# Minibinder variants against a Clostridium ImmA/IrrE family metallo-endopeptidase

Target, an ImmA/IrrE family metallo-endopeptidase from Clostridium: MTYEELLTEALENDIDIVEFSLKGQGKGYYCDNIIIIDSNIHTNTEKKCILAEELGHHFKNYSNIIKKSTNSLKQENLARRWGHAKLISIFSLLDAFNNGITSRFELAKYLDVTEEFLQESIETMKAKYGTHLELDNYIIYFEPYFGVLRIN

Starting binder: SDTQRAPRVLLELAEESGLQDEWANSPNGFEALDKYIDMGMKIFKKQVRGEKIDEKDAEDLKKEFGIKPELFEKAMKKLQ

Here is the predicted structure of the unmutated complex.
């Protein structure tokens, strides 16, 4: 999905997106259905990654509006995990493997995400699934490095 | 679109008022930005919709952030 497509989804959910210079305070900001994307970001790929993470604050906060928890680290992790799952799935990783993509750089380029976003997404999957995941005729390894083994 | 005009004009007002640089040099910059957005959008959403704004809210915003009246009025005219 492209940055423009993700912007369209946000607007359809009544979220206002503004590009504005945060002058080194951060790359994104979410408050009250407003997302600010730092205008100093040079690529739509990075803007998309930041937008996905900020949307996580909206959808996870919206889902938990009745809960009175004040654990900001837990809320930040839920928002980040939402953003990772929005742009990257187990199936998108398998698709990249089946197309001969083997390096982290090429994988990030193939998935149209930053290498940092990809690394964070893999760590999220490792936290969720452990060192590996068996799916159909694949074994997906998250430790010590990301890898895929086809069993046929 | 018209819904995106309010937050853009509000942030332009912050920039013209020197708040962007002030926040960048403050350890509480995101807290101040958060408060600015909260206070300002209460006013600016109403203005873009043609609804009557609360003059107390407008005075509170200007006082809290040191916004010059002429810059505030310029922003309000952009939303008309």
């Amino acid at each position: 999905m492209t940055y423009e497509e993700l912007l369209t989804e946000a607007l359809e959910n009544d979220i206002d997106i503004v590009e504005f210079s945060l002058k080194g305070q951060g790359k994104g900001y979410y408050c009250d259905n407003i997302i600010i994307i730092d205008s100093n970001i040079h690529t739509n790929t990075e803007k998309k990654c930041i937008l996905a993470e900020e949307l996580g604050h909206h959808f996870k906060n919206y889902s938990n509006i009745i809960k009175k928890s004040t654990n900001s680290l837990k809320q930040e992790n839920l928002a980040r995990r939402w953003g990772h799952a929005k742009l990257i799935s187990i199936f998108s990783l398998l698709d990249a493997f089946n197309n001969g993509i083997t390096s982290r750089f090429e994988l990030a380029k193939y998935l149209d995400v930053t290498e940092e976003f990809l690394q964070e997404s893999i760590e999220t999957m490792k936290a969720k699934y452990g060192t590996h995941l068996e799916l159909d005729n694949y074994i997906i390894y998250f430790e010590p490095y990301f890898g895929v083994l086809r069993i046929n | 679109s018209d819904t995106q005009r309010a937050p853009r004009v509000l942030l332009e007002l912050a920039e013209e008022s020197g708040l962007q640089d002030e926040w960048a040099n403050s350890p509480n910059g995101f807290e101040a930005l958060d408060k600015y957005i909260d206070m300002g959008m209460k006013i600016f959403k109403k203005q873009v919709r043609g609804e009557k704004i609360d003059e107390k809210d407008a005075e509170d915003l200007k006082k809290e952030f040191g916004i010059k009246p002429e810059l505030f009025e310029k922003a309000m005219k952009k939303l008309q």

All structures and effects on binding were computed predictions, and none was measured.

## 1. L33->F

The modelled interaction got stronger with L33->F, in the binder's third helix, and this variant became the parent for further steps. Leucine had rested against target Y29, whereas phenylalanine also reached Q25, probably because its broad ring covered more surface. Contacts shifted elsewhere too, including a new salt bridge from binder E15 to target K23.

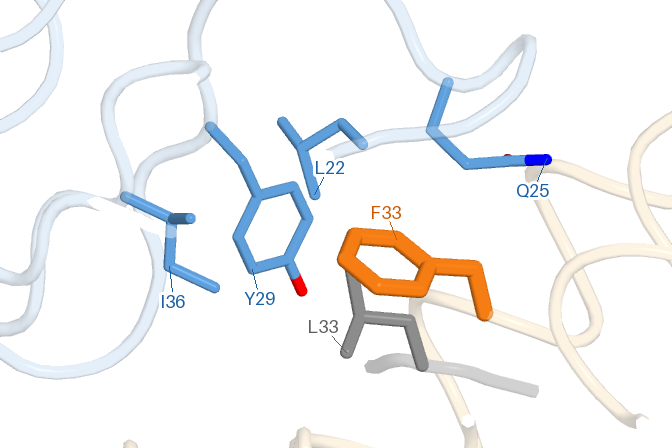
L33->F, with the old side chain in gray, the new one in orange, and target L22, Q25, Y29 and I36 in blue. Each close-up shows one of several predicted models, with close polar atoms joined by dashes; some don't hold up in repeat predictions, and the text doesn't count them.

## 2. R8->L, D21->Q and W23->T

Together, R8->L, D21->Q and W23->T caused a large predicted loss, and the binder could no longer be placed reliably. In the parent, R8 in helix 1 had touched target V18 and hydrogen-bonded to the E19 backbone. In helix 2, D21 had formed a salt bridge with target K23, and W23 had grazed target Q25. No single replacement could be blamed.

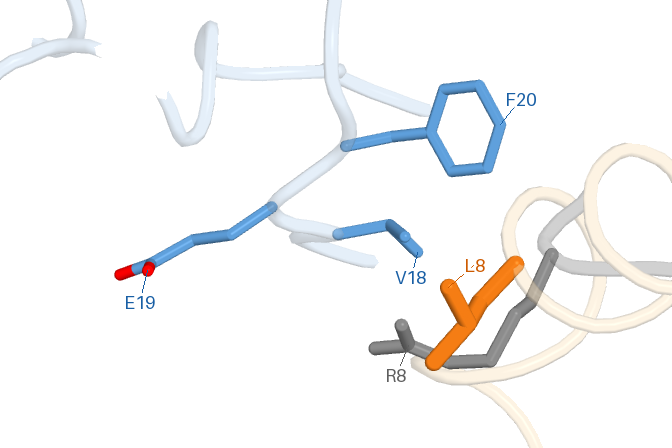
R8->L beside target V18, E19 and F20.

## 3. F33->V

With F33->V, the binder was predicted to bind far more weakly. No dependable arrangement of the complex emerged. A short, branched valine presumably could not span target Q25 and Y29 as the ring had, and F33 stayed.

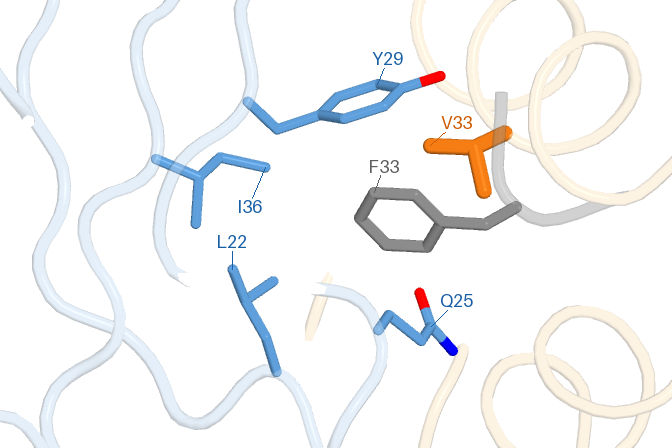
F33->V with target L22, Q25, Y29 and I36.

## 4. D38->E

D38->E, in helix 3, gave a predicted gain and was carried forward. Aspartate had held its negative charge close to target D32. Glutamate made no lasting target contact, so its extra length may have let the charge move away. Binder F33 also picked up target L22.

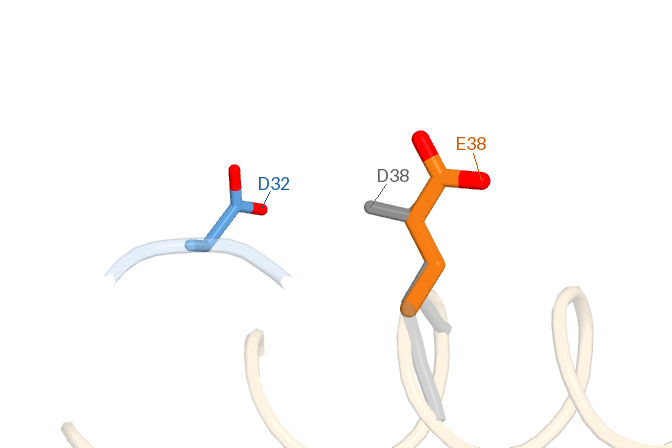
D38->E and target D32.

## 5. P7->L

The replacement P7->L in helix 1 weakened the modelled interaction and was set aside. Leucine kept proline's contacts with target V18 and I34 and added I36. However, contacts along the helix rearranged, and binder E15 lost its salt bridge to target K23. These shifts may have outweighed the added hydrophobic packing.

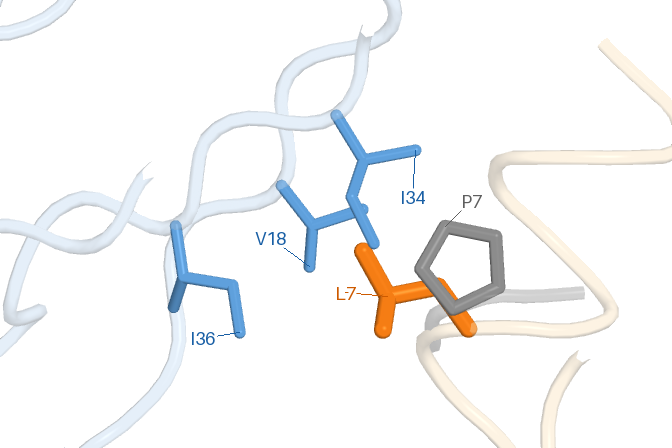
P7->L against target V18, I34 and I36.

## 6. A24->Q

A predicted loss followed A24->Q in helix 2, so alanine remained. Both side chains lay against target K23, but binder Q20 lost its hydrogen bond to that residue's backbone. The larger glutamine may have crowded this target loop while reaching no new partner.

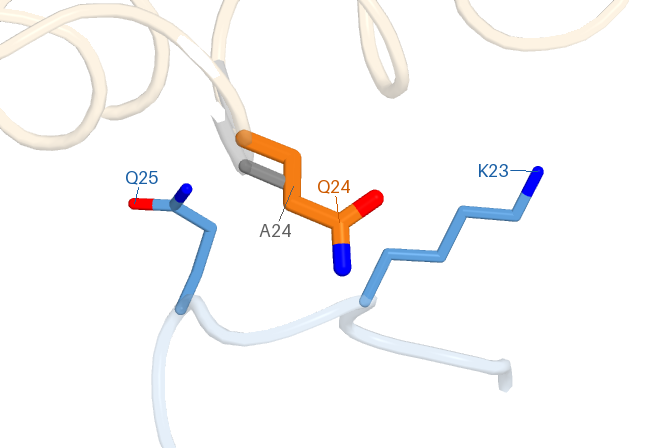
A24->Q near target K23 and Q25.

## 7. P7->V, F33->L and D34->E

Combining P7->V, F33->L and D34->E made the modelled interaction much weaker, and the parent stood. V7 added target I36, but L33 lost target Y29 and only brushed L22 and Q25. E34 still touched target Y29, without aspartate's hydrogen bond. Step 1 suggested that removing the ring contributed, although its share was not isolated here.

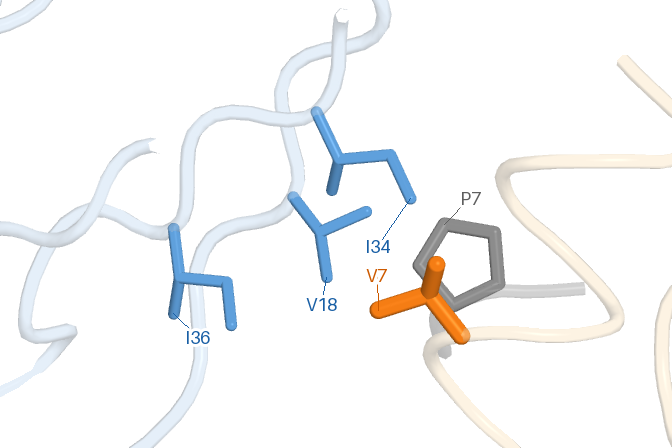
P7->V with target V18, I34 and I36.

## 8. E12->M, D34->M and K45->Y

The variant carrying E12->M, D34->M and K45->Y was predicted to bind far more weakly and was dropped. In the parent, E12 had leaned on target F20, D34 had hydrogen-bonded to target Y29, and K45 had skimmed target D32 and I34. Methionine would be a poor partner for that hydrogen bond, but the new complex was too uncertain to reveal a cause.

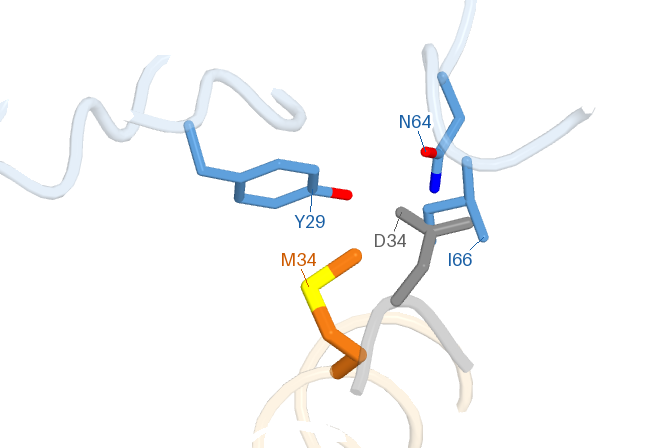
D34->M beside target Y29, N64 and I66.

## 9. P7->L, E38->R and M41->V

The variant carrying P7->L, E38->R and M41->V was predicted to bind more tightly and became the parent. Where E38 had lacked a steady partner, R38 met target C31 and formed a salt bridge with D32. L7 again added target I36, while V41 retained only a trace of methionine's contact with target I34. Since P7->L alone had fared worse, the new charge pair was a plausible source of the gain, though it was not tested separately.

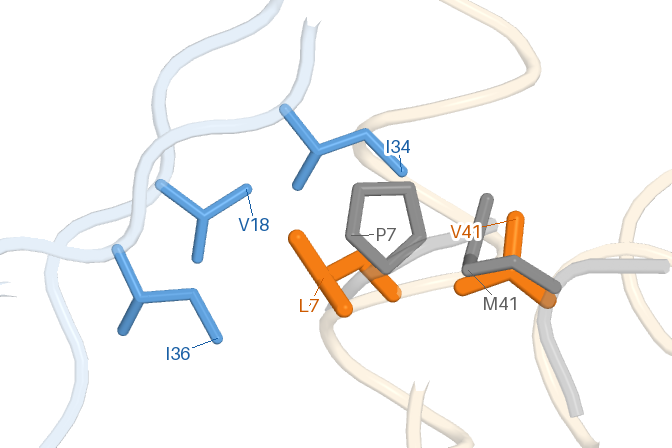
P7->L and M41->V with target V18, I34 and I36.

## 10. W23->Q

W23->Q, in helix 2, produced a large predicted loss and was not kept. Both residues made only marginal contact with target Q25, so the contacts did not explain the result. Tryptophan may have supported the binder's own fold.

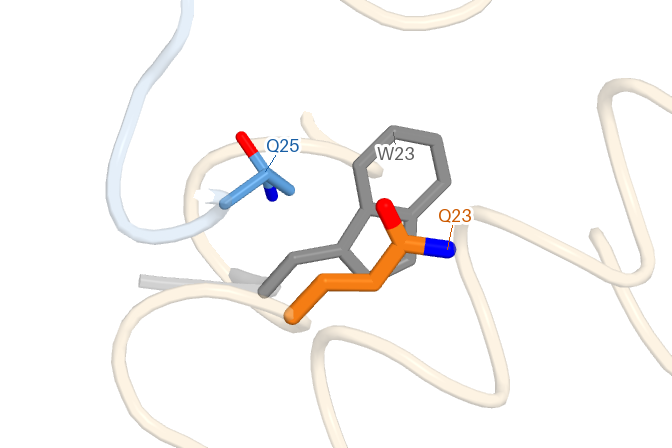
W23->Q near target Q25.

## 11. D34->Y

The modelled interaction got weaker with D34->Y in helix 3, leaving the parent unchanged. Tyrosine stayed against target Y29 and extended to C31, N64 and I66, but gave up the hydrogen bond to Y29. The wider contact apparently did not make up for a small, well-placed polar group.

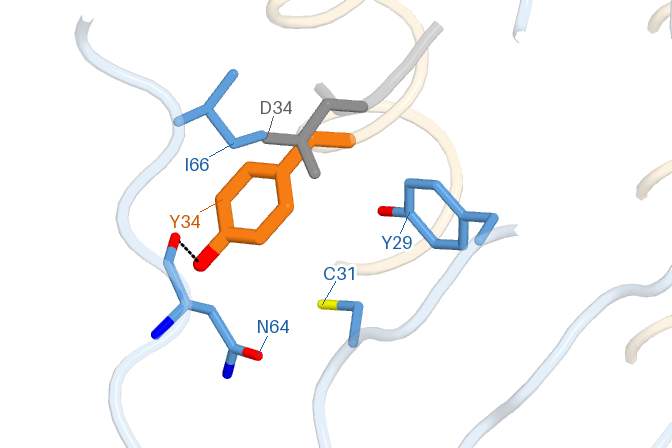
D34->Y among target Y29, C31, N64 and I66.

## 12. Q20->D, D34->S and V41->A

Q20->D, D34->S and V41->A brought a large predicted loss and were discarded. D20, in helix 2, traded hydrogen bonds to the backbone of target S21 and K23 for a salt bridge with K23. S34 preserved the bond to target Y29, and A41, like valine, hardly met target I34. Binder L7 also slipped off target I36. The individual effects could not be separated.

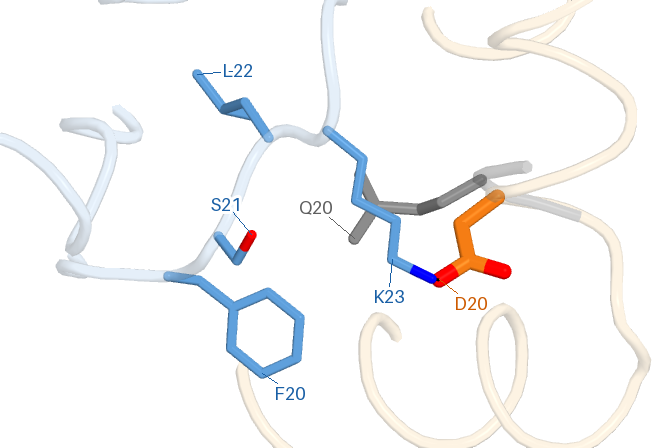
Q20->D alongside target F20, S21, L22 and K23.

## 13. Q20->I, F33->M and D34->F

Predicted binding was much weaker after Q20->I, F33->M and D34->F, and none was retained. I20 lay against target F20, L22 and K23 without glutamine's backbone bonds. M33 held target Y29 but lost L22 and Q25, while F34 added target C31 and lost the hydrogen bond to Y29. Lost polar bonds and reduced coverage at position 33 may both have mattered.

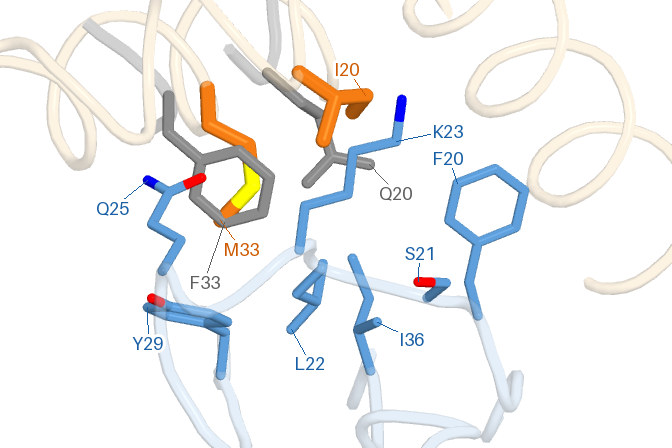
Q20->I and F33->M with target F20 to K23, Q25, Y29 and I36.

## 14. D21->E

D21->E left predicted binding about the same, and the parent kept aspartate. Either acid formed the salt bridge with target K23, perhaps because the flexible lysine could accommodate both lengths.

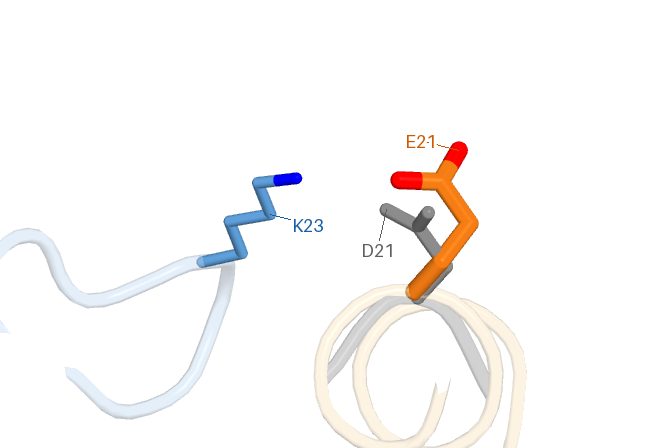
D21->E and target K23.

## 15. Q20->M

Q20->M made little difference to the modelled interaction and was not adopted. Methionine settled against target L22 in place of glutamine's contact with K23 and its bonds to the S21 and K23 backbone. Hydrophobic packing may have compensated, which suggested that those bonds were not essential.

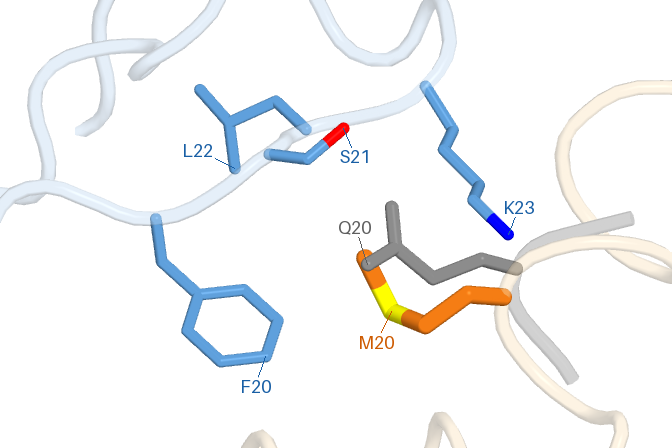
Q20->M beside target F20, S21, L22 and K23.

## 16. F30->L

With F30->L in helix 3, the binder was predicted to bind about as tightly as the parent, which was retained. Phenylalanine had touched target Y29 and made a backbone hydrogen bond with Q25. Leucine simply rested on Q25, and a new contact between binder I37 and target I36 possibly offset the difference.

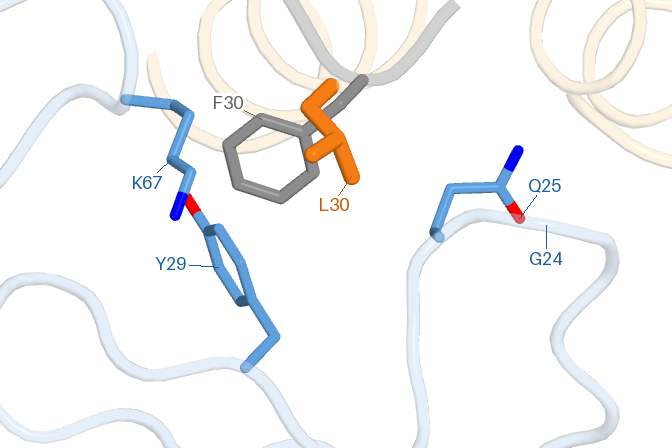
F30->L with target G24, Q25, Y29 and K67.

## 17. S1->R

Neither a clear predicted gain nor a loss came from S1->R, and serine stayed. Its hydrogen bond to target D16 disappeared, and arginine found no stable partner. This bond at the binder's N-terminus therefore seemed to contribute little.

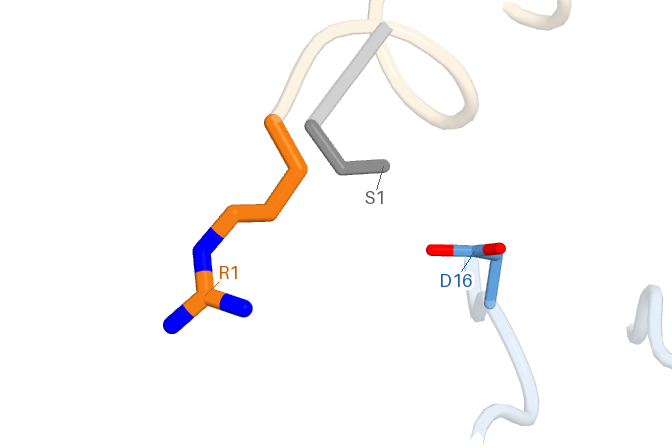
S1->R near target D16.

## 18. E12->I

The modelled interaction was essentially unchanged by E12->I in helix 1, so the parent stood. Both side chains lay against target F20, suggesting that glutamate's carbon stem served about as well as a hydrophobic residue.

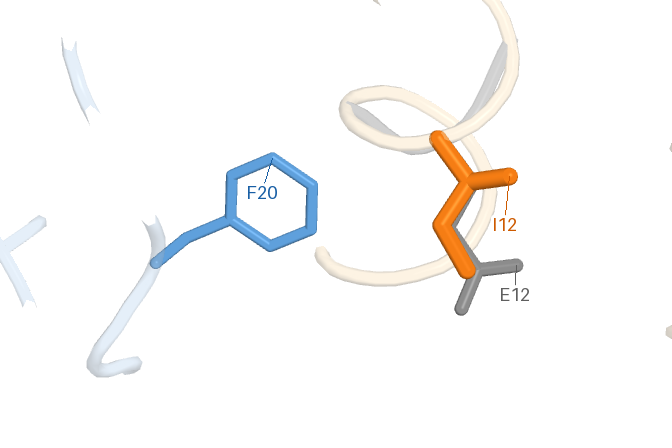
E12->I against target F20.

## The best design and what the predictions favored

The best design came from step 9 and was predicted to bind far more tightly than the start. It differed by P7->L, L33->F, D38->R and M41->V, and its interface was modelled with confidence.

Final binder: SDTQRALRVLLELAEESGLQDEWANSPNGFEAFDKYIRMGVKIFKKQVRGEKIDEKDAEDLKKEFGIKPELFEKAMKKLQ

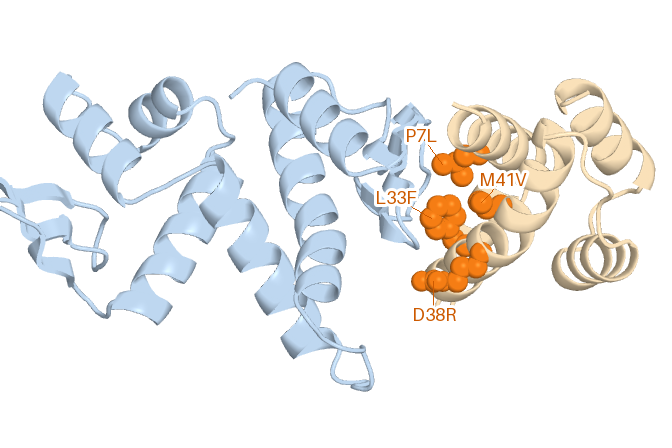
The final complex, with the target in pale blue, the binder in pale orange and the side chains changed from the start as orange spheres.

The predictions favored a binder whose third helix placed an aromatic ring at position 33, across target L22, Q25 and Y29, with a small hydrogen-bonding aspartate beside it at 34. Position 38, facing target D32, did better without a close negative charge, and was arginine in the best combination. Helix 1 covered the target's hydrophobic strand residues V18, F20, I34 and I36 with L7 and L11, although leucine at 7 was no improvement alone. Acids at binder positions 15 and 21 paired with target K23.

Binder positions 1, 12, 20, 21 and 30 each tolerated the one replacement tried there alone. The predictions argued against shrinking F33, exchanging W23 for a smaller polar residue, enlarging A24, or putting a bulky side chain at 34, even one that touched more of the target.